The target is a bacterial 4Fe-4S Mo/W bis-MGD-type domain-containing protein.

Target sequence: MSQALTCIVCPVGCSLNIDEEGHVSGNHCKRGLAFAKSETTNPTRVVTTTIAIEGAIYRRLPVVSSQPVPKSKMMEFVKAVQLIKVEAPVSCGDVILSDVLGLGIDVIASRTLKRCQDVK

Starting minibinder sequence: MKWEDFTKEQQENIENLGIMVEEAAENGMDAEDFAEMVLEQVTKDKKEAKKMFRYLLDQVSEKAKKVVRKVLKML

Backbone model:
Amino acid sequence: MSQALTCIVCPVGCSLNIDEEGHVSGNHCKRGLAFAKSETTNPTRVVTTTIAIEGAIYRRLPVVSSQPVPKSKMMEFVKAVQLIKVEAPVSCGDVILSDVLGLGIDVIASRTLKRCQDVK
Amino acid sequence: MKWEDFTKEQQENIENLGIMVEEAAENGMDAEDFAEMVLEQVTKDKKEAKKMFRYLLDQVSEKAKKVVRKVLKML
Repeated sequence: MSQALTCIVCPVGCSLNIDEEGHVSGNHCKRGLAFAKSETTNPTRVVTTTIAIEGAIYRRLPVVSSQPVPKSKMMEFVKAVQLIKVEAPVSCGDVILSDVLGLGIDVIASRTLKRCQDVK
Repeated sequence: MKWEDFTKEQQENIENLGIMVEEAAENGMDAEDFAEMVLEQVTKDKKEAKKMFRYLLDQVSEKAKKVVRKVLKML
């Protein structure tokens, strides 16, 4: 099934069509072609990692992205998250960092870690 | 390699990687993405990473073993 787009990169406002093979037609310039191709590709990925935590039995808290992260932003997402250090206790589902990189995606705790002293 | 043969820094990295791979398996993170993250954020030395994952293979859950095996094939 083909896709139809209106090019927004120049005042002409070309009516673009993208076939199932990814061939673009209707463009009057190379920038319209590039625009159409970028709109058809946006892979996303679930991201998990660990962050520093104090006061728990482990030094690392597992975390997960609240929704799939654009693949092109995955490493930046992880780097931003790695800067965070939290204190136990933490409950599964707690938002650790909100709106990471301005993507509208949060990092949430994927496990509960109690404070060590509370467990004695 | 035995646990005692690893340096303290290596031991800390192995503990972190164990937690990381269990979460990746549990949440369905792609194994290639996971391997890339490990090389960028934990250790850039592929041989070092292989040693740690070989050690972890016997330490992790069955679900995480599948991820470890895929990563070892990629490295």

All structures and binding outcomes here are computed predictions, not measurements.

## Candidate 1: E40Y

With the starting design as the reference, what does E40Y in the binder's second helix do?

Predicted affinity is lower. Glu40 rests against target Met75, and tyrosine keeps that contact while also reaching target Lys79. The added contact does not explain the decline, though an acid may suit the neighborhood of a lysine better than a neutral ring does.

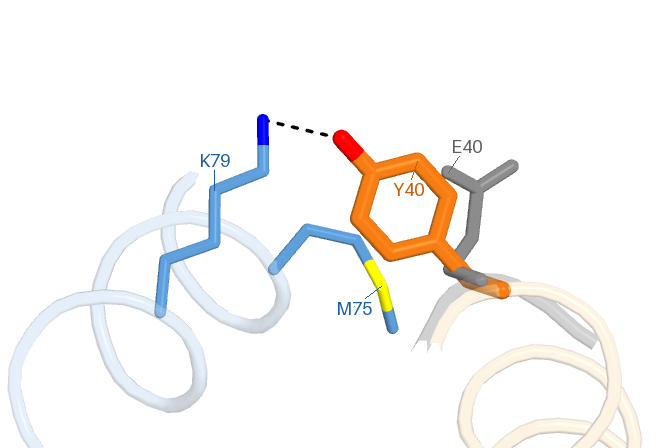
E40Y beside target Met75 and Lys79, with the old side chain gray, the new one orange and target residues blue. Each close-up shows one of several predicted models, with close polar atoms joined by dashes; some don't hold up in repeat predictions, and the text doesn't count them.

## Candidate 2: E23R

How does a charge reversal in the binder's first helix, E23R, fare?

It comes out far behind in the prediction. Glu23 touches target Pro62, hydrogen-bonds to Ser110 and forms a salt bridge with Arg111. Arginine keeps only the proline contact and brings a positive charge close to Arg111, while binder Ala24, Asn27 and Met37 lose their contacts with target Thr48. Both repulsion and the longer side chain probably unsettle the fit.

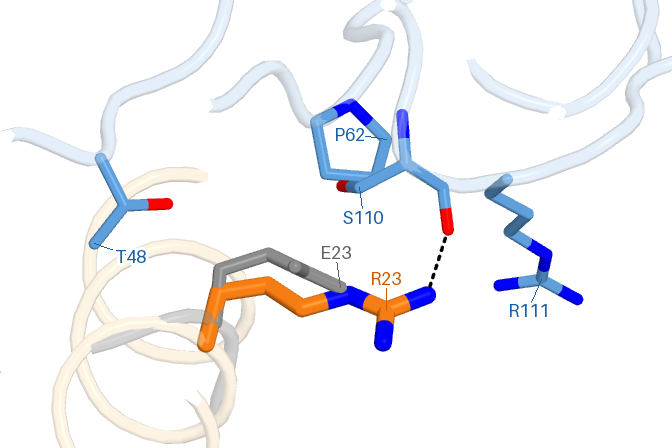
E23R with target Thr48, Pro62, Ser110 and Arg111.

## Candidate 3: M20T

What follows when M20T shortens a side chain in the first helix?

Predicted affinity is much lower. Met20 lies against target Thr50, but with threonine the binder cannot be placed reliably, so there are no new contacts to inspect. A short, branched side chain may lack the necessary reach, and it is generally less favorable in a helix.

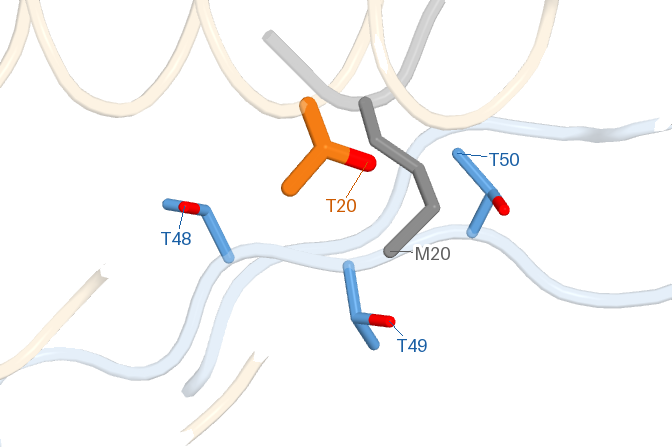
M20T with target Thr48, Thr49 and Thr50.

## Candidate 4: N16E

N16E puts an acid in place of an amide in the first helix. Which way does the prediction move?

The candidate falls behind the reference. Like Asn16, glutamate hydrogen-bonds to target Thr50 and touches Arg60, and it adds a salt bridge to that arginine. Binder Glu12 and Glu40 also gain polar contacts, but Ala24 loses its backbone hydrogen bond to target Thr48. That loss might outweigh the gains, although the contacts give no clear explanation.

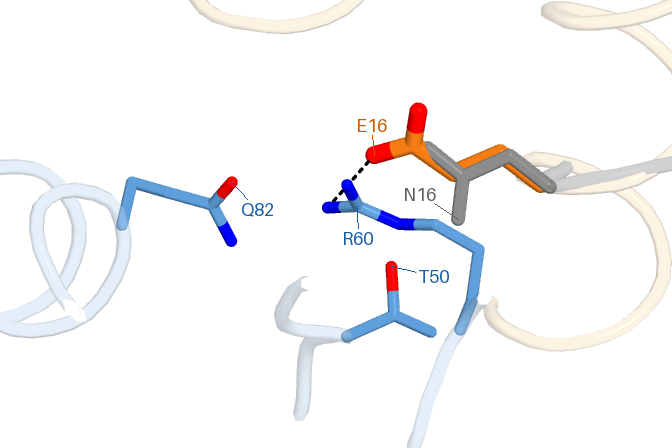
N16E with target Thr50, Arg60 and Gln82.

## Candidate 5: A24E

What is the effect of A24E, further along the same helix?

This replacement leaves predicted affinity far lower. Ala24 makes a backbone hydrogen bond with target Thr48, whereas the glutamate version yields no trustworthy arrangement of the complex. Where the chains approach so closely, there may be little room for a larger, charged group.

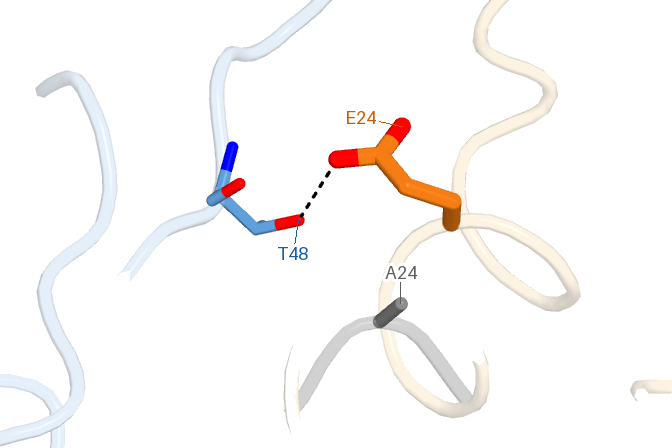
A24E with target Thr48.

## Candidate 6: E26D

Does shortening a first-helix acid with E26D matter?

Predicted affinity is about the same. Glu26 only grazes target Arg111, while aspartate forms a salt bridge with it, and binder Glu40 gains another with target Lys79. These pairs may do little more than repay the cost of shedding water. The starting design remains the reference.

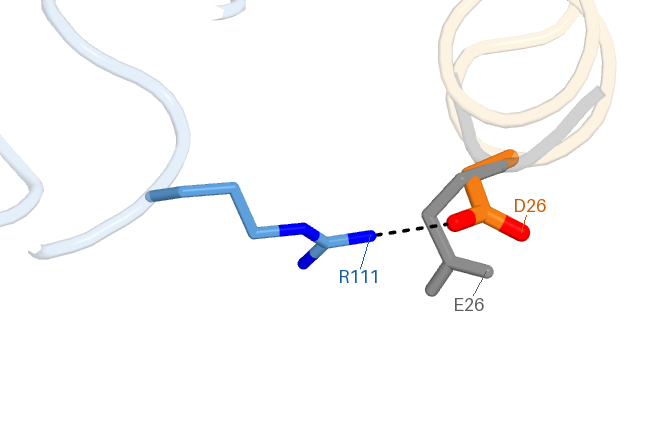
E26D with target Arg111.

## Candidate 7: N27H

How does N27H, near the end of the first helix, compare?

It comes out ahead in the prediction and becomes the reference. Histidine touches the same target residues as asparagine, Thr48 and Val64, and its ring may cover them more fully. Elsewhere, binder Glu12 settles against target Arg59 and binder Glu40 forms a salt bridge with target Lys79. That bridge also appears with N16E and E26D, so it is unlikely to explain the gain alone.

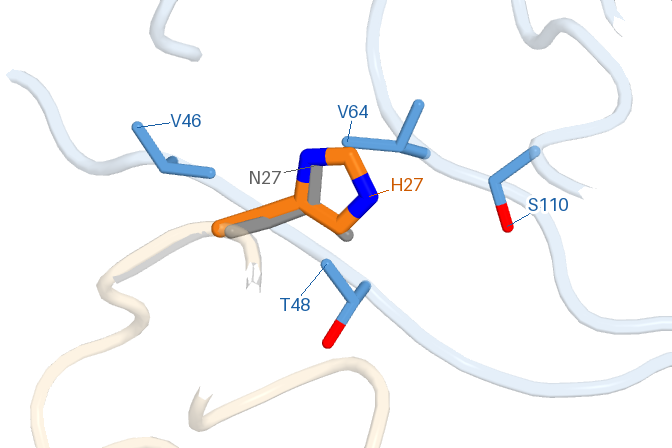
N27H with target Val46, Thr48, Val64 and Ser110.

## Candidate 8: M29F

With His27 carried forward, what does M29F do in the loop between the first two helices?

The candidate lands far behind in the prediction. Met29 nestles against target Val47 and Thr48, but phenylalanine leaves both and merely brushes target Ile8. Binder Met20, Ala24 and Met37 lose contacts along the target strand from Thr48 to Thr50, although binder Gln41 gains contacts with target Thr49 and Gln82. The rigid ring seems not to fit where flexible methionine does, shifting the binder.

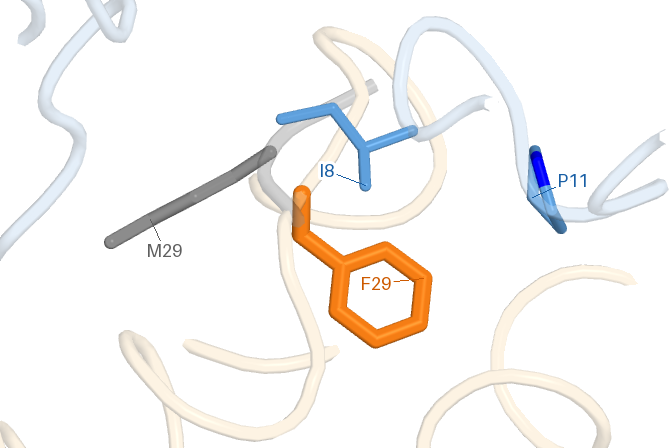
M29F with target Ile8 and Pro11, the old binder superimposed on the new pose.

## Candidate 9: E23Y

What happens when E23Y places an aromatic ring in the first helix?

Predicted affinity is much lower. Tyrosine touches target Thr48, Pro62 and Ser110, but gives up glutamate's hydrogen bond to Ser110 and salt bridge to Arg111. Binder Ala24 and His27 also lose their contacts with target Thr48, suggesting that the ring wedges this part of the helix away from the strand.

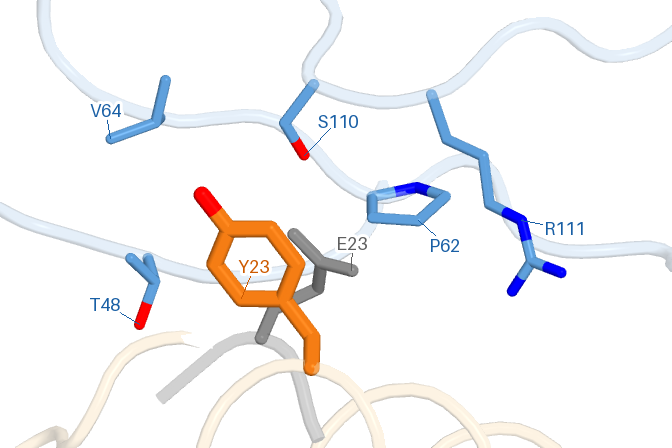
E23Y with target Thr48, Pro62, Val64, Ser110 and Arg111.

## Candidate 10: E23F

And how does the same ring fare without its hydroxyl, in E23F?

It too comes out far behind in the prediction. Phenylalanine lies against target Pro62, Ser110 and Arg111 with none of glutamate's polar bonds. The backbone bond from binder Ala24 to target Thr48 disappears, as does the packing of binder Glu12 and Ile19 against target Arg59 and Tyr58, respectively. Bulk is the likely problem for both rings.

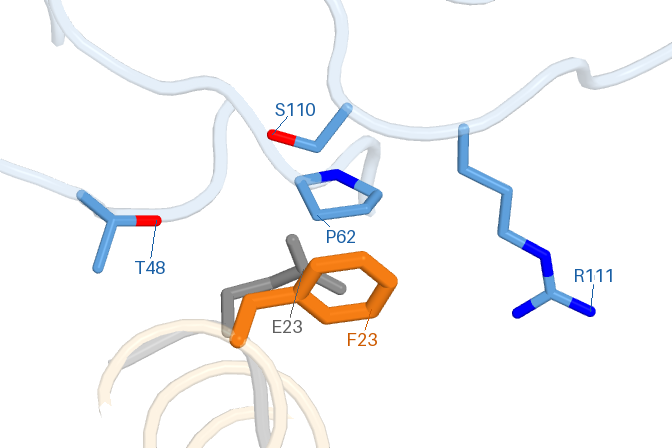
E23F with target Thr48, Pro62, Ser110 and Arg111.

## Candidate 11: E12D

What does E12D change, early in the first helix?

The prediction puts it about level with the reference. Glu12 both leans on target Arg59 and forms a salt bridge with it, while aspartate retains just the bridge. The extra packing appears to matter little, and Glu12 stays.

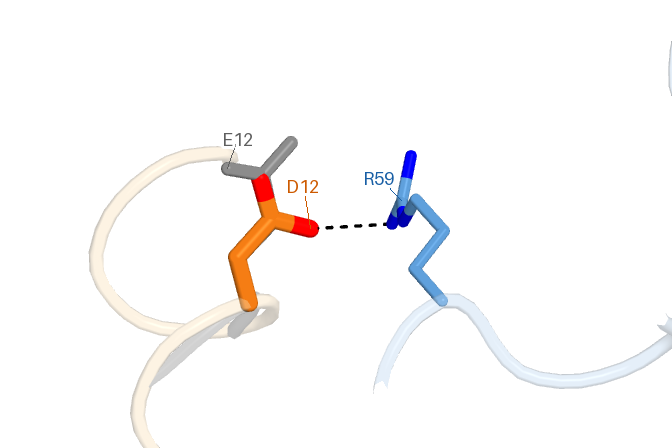
E12D with target Arg59.

## Candidate 12: I19K

I19K trades a hydrophobic first-helix residue for a positive one. What is the result?

Predicted affinity drops sharply. Ile19 sits among target Thr50, Tyr58 and Pro62, and with lysine no dependable binding geometry emerges. This largely nonpolar patch probably cannot accommodate a charge, particularly a positive one near target Arg60.

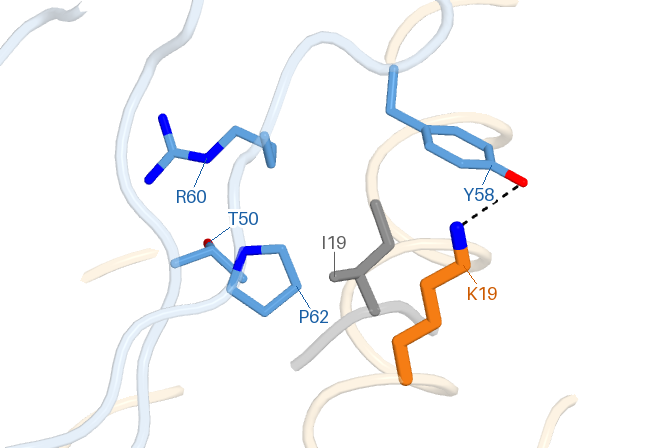
I19K with target Thr50, Tyr58, Arg60 and Pro62.

## Candidate 13: E23N

Where does E23N, which puts a neutral amide in the first helix, leave the design?

It moves ahead in the prediction, and Asn23 joins His27 in the reference. Asparagine keeps the contact with target Pro62 and the hydrogen bond to Ser110, and now touches Thr48 and hydrogen-bonds to the target backbone at Thr49 and Val63. The salt bridge to target Arg111 is lost, along with binder Ala24's backbone bond to Thr48, so neither appears essential. A compact polar group seems to fit against these strands better than larger side chains do.

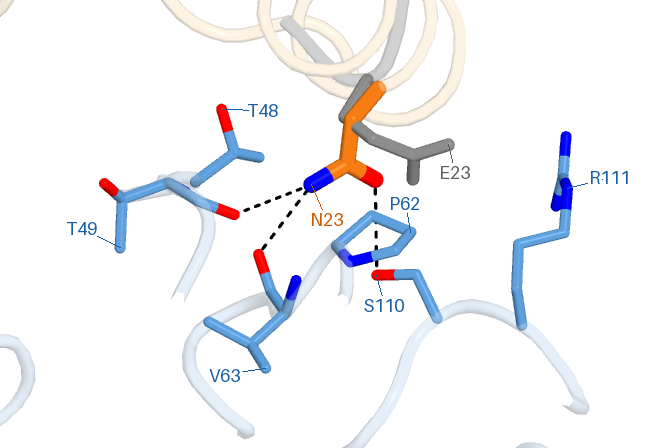
E23N with target Thr48, Thr49, Pro62, Val63, Ser110 and Arg111.

## Candidate 14: E12D

How does E12D fare now that the binder carries Asn23?

Again, predicted affinity is essentially unchanged. Either acid forms a salt bridge with target Arg59, suggesting that this first-helix site tolerates both lengths. The reference keeps Glu12.

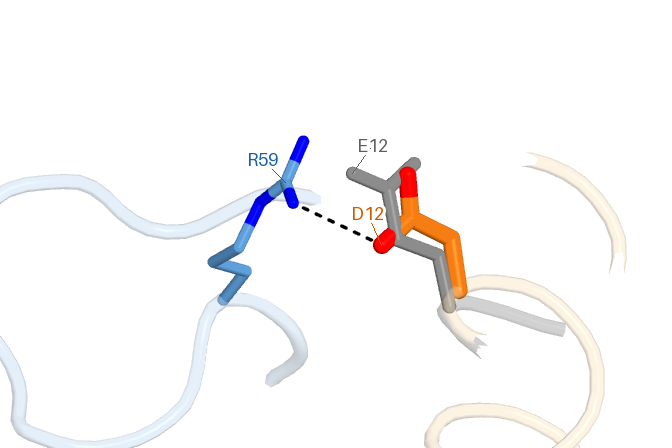
E12D beside target Arg59.

## Candidate 15: N23T

What happens when N23T exchanges the first-helix amide for a small hydroxyl-bearing side chain?

The two designs come out roughly even in the prediction, and Asn23 is retained. Threonine still touches target Thr48 and Pro62 but loses the hydrogen bonds to Thr49, Val63 and Ser110, while binder Ala24 regains its backbone bond to Thr48. That recovery may compensate. Across all the replacements here, small size explains the outcomes better than any particular hydrogen bond does.

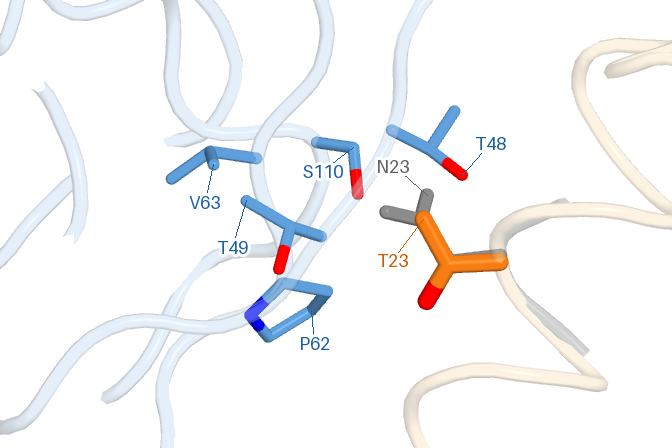
N23T with target Thr48, Thr49, Pro62, Val63 and Ser110.

## Candidate 16: M37I

What does M37I, an exchange of hydrophobic residues in the second helix, do?

Predicted affinity is higher, and the replacement is kept. Met37 touches target Thr48, Thr49 and Val78, whereas isoleucine leaves the strand and sits against Met75 and Val78 on the target helix. Binder Gln41 also gains hydrogen bonds to target Thr49 and Gln82 and lies against the latter. The shorter, branched side chain may suit the hydrophobic helix face while letting Gln41 settle closer.

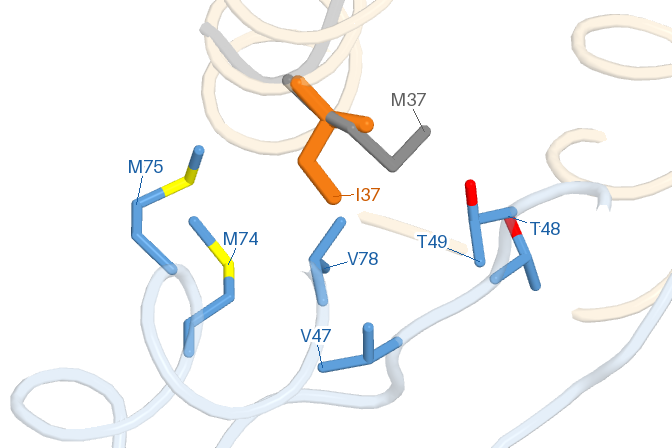
M37I with target Val47, Thr48, Thr49, Met74, Met75 and Val78.

## What the predictions favor

The best design combines E23N, N27H and M37I. It comes out far ahead of the start in the prediction, and its interface is modelled with confidence.

Its sequence: MKWEDFTKEQQENIENLGIMVENAAEHGMDAEDFAEIVLEQVTKDKKEAKKMFRYLLDQVSEKAKKVVRKVLKML

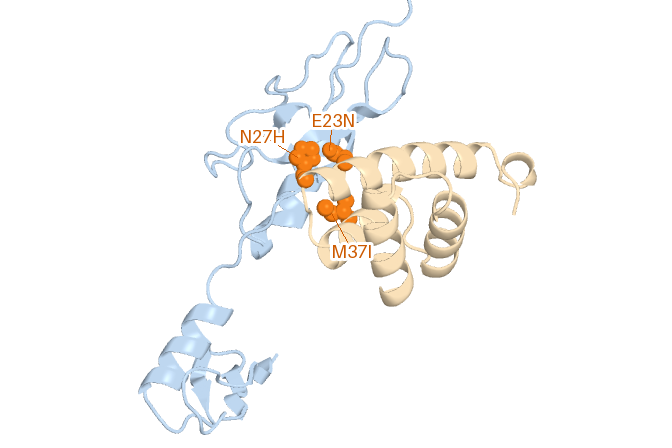
The whole final complex, with the target pale blue, the binder pale orange and side chains that differ from the start as orange spheres.

The predictions favor a first helix lying close against the target strands around Thr48 to Thr50 and Pro62 to Val64. Binder Ile19 and Met20 supply nonpolar contact, position 23 does best with compact asparagine or threonine, and small Ala24 sits beside it. Neutral Asn16 bonds to target Thr50, and binder His27 covers target Thr48 and Val64. Either acid serves at binder position 12, facing target Arg59.

Beyond that helix, the favored binder has flexible Met29 against target Val47 and Thr48, and branched Ile37 against target Met75 and Val78. Its Gln41 hydrogen-bonds to target Thr49, Thr50 and Gln82, its Glu40 pairs with target Lys79, and its Asp33 pairs with target Arg45 and Lys71, although positions 33 and 41 are untested.

On the binder, the predictions disfavor bulky residues at 23, phenylalanine at 29, lysine at 19, threonine at 20 and glutamate at 24, and less strongly glutamate at 16 and tyrosine at 40. Overall, they appear to reward a close fit more than extra salt bridges.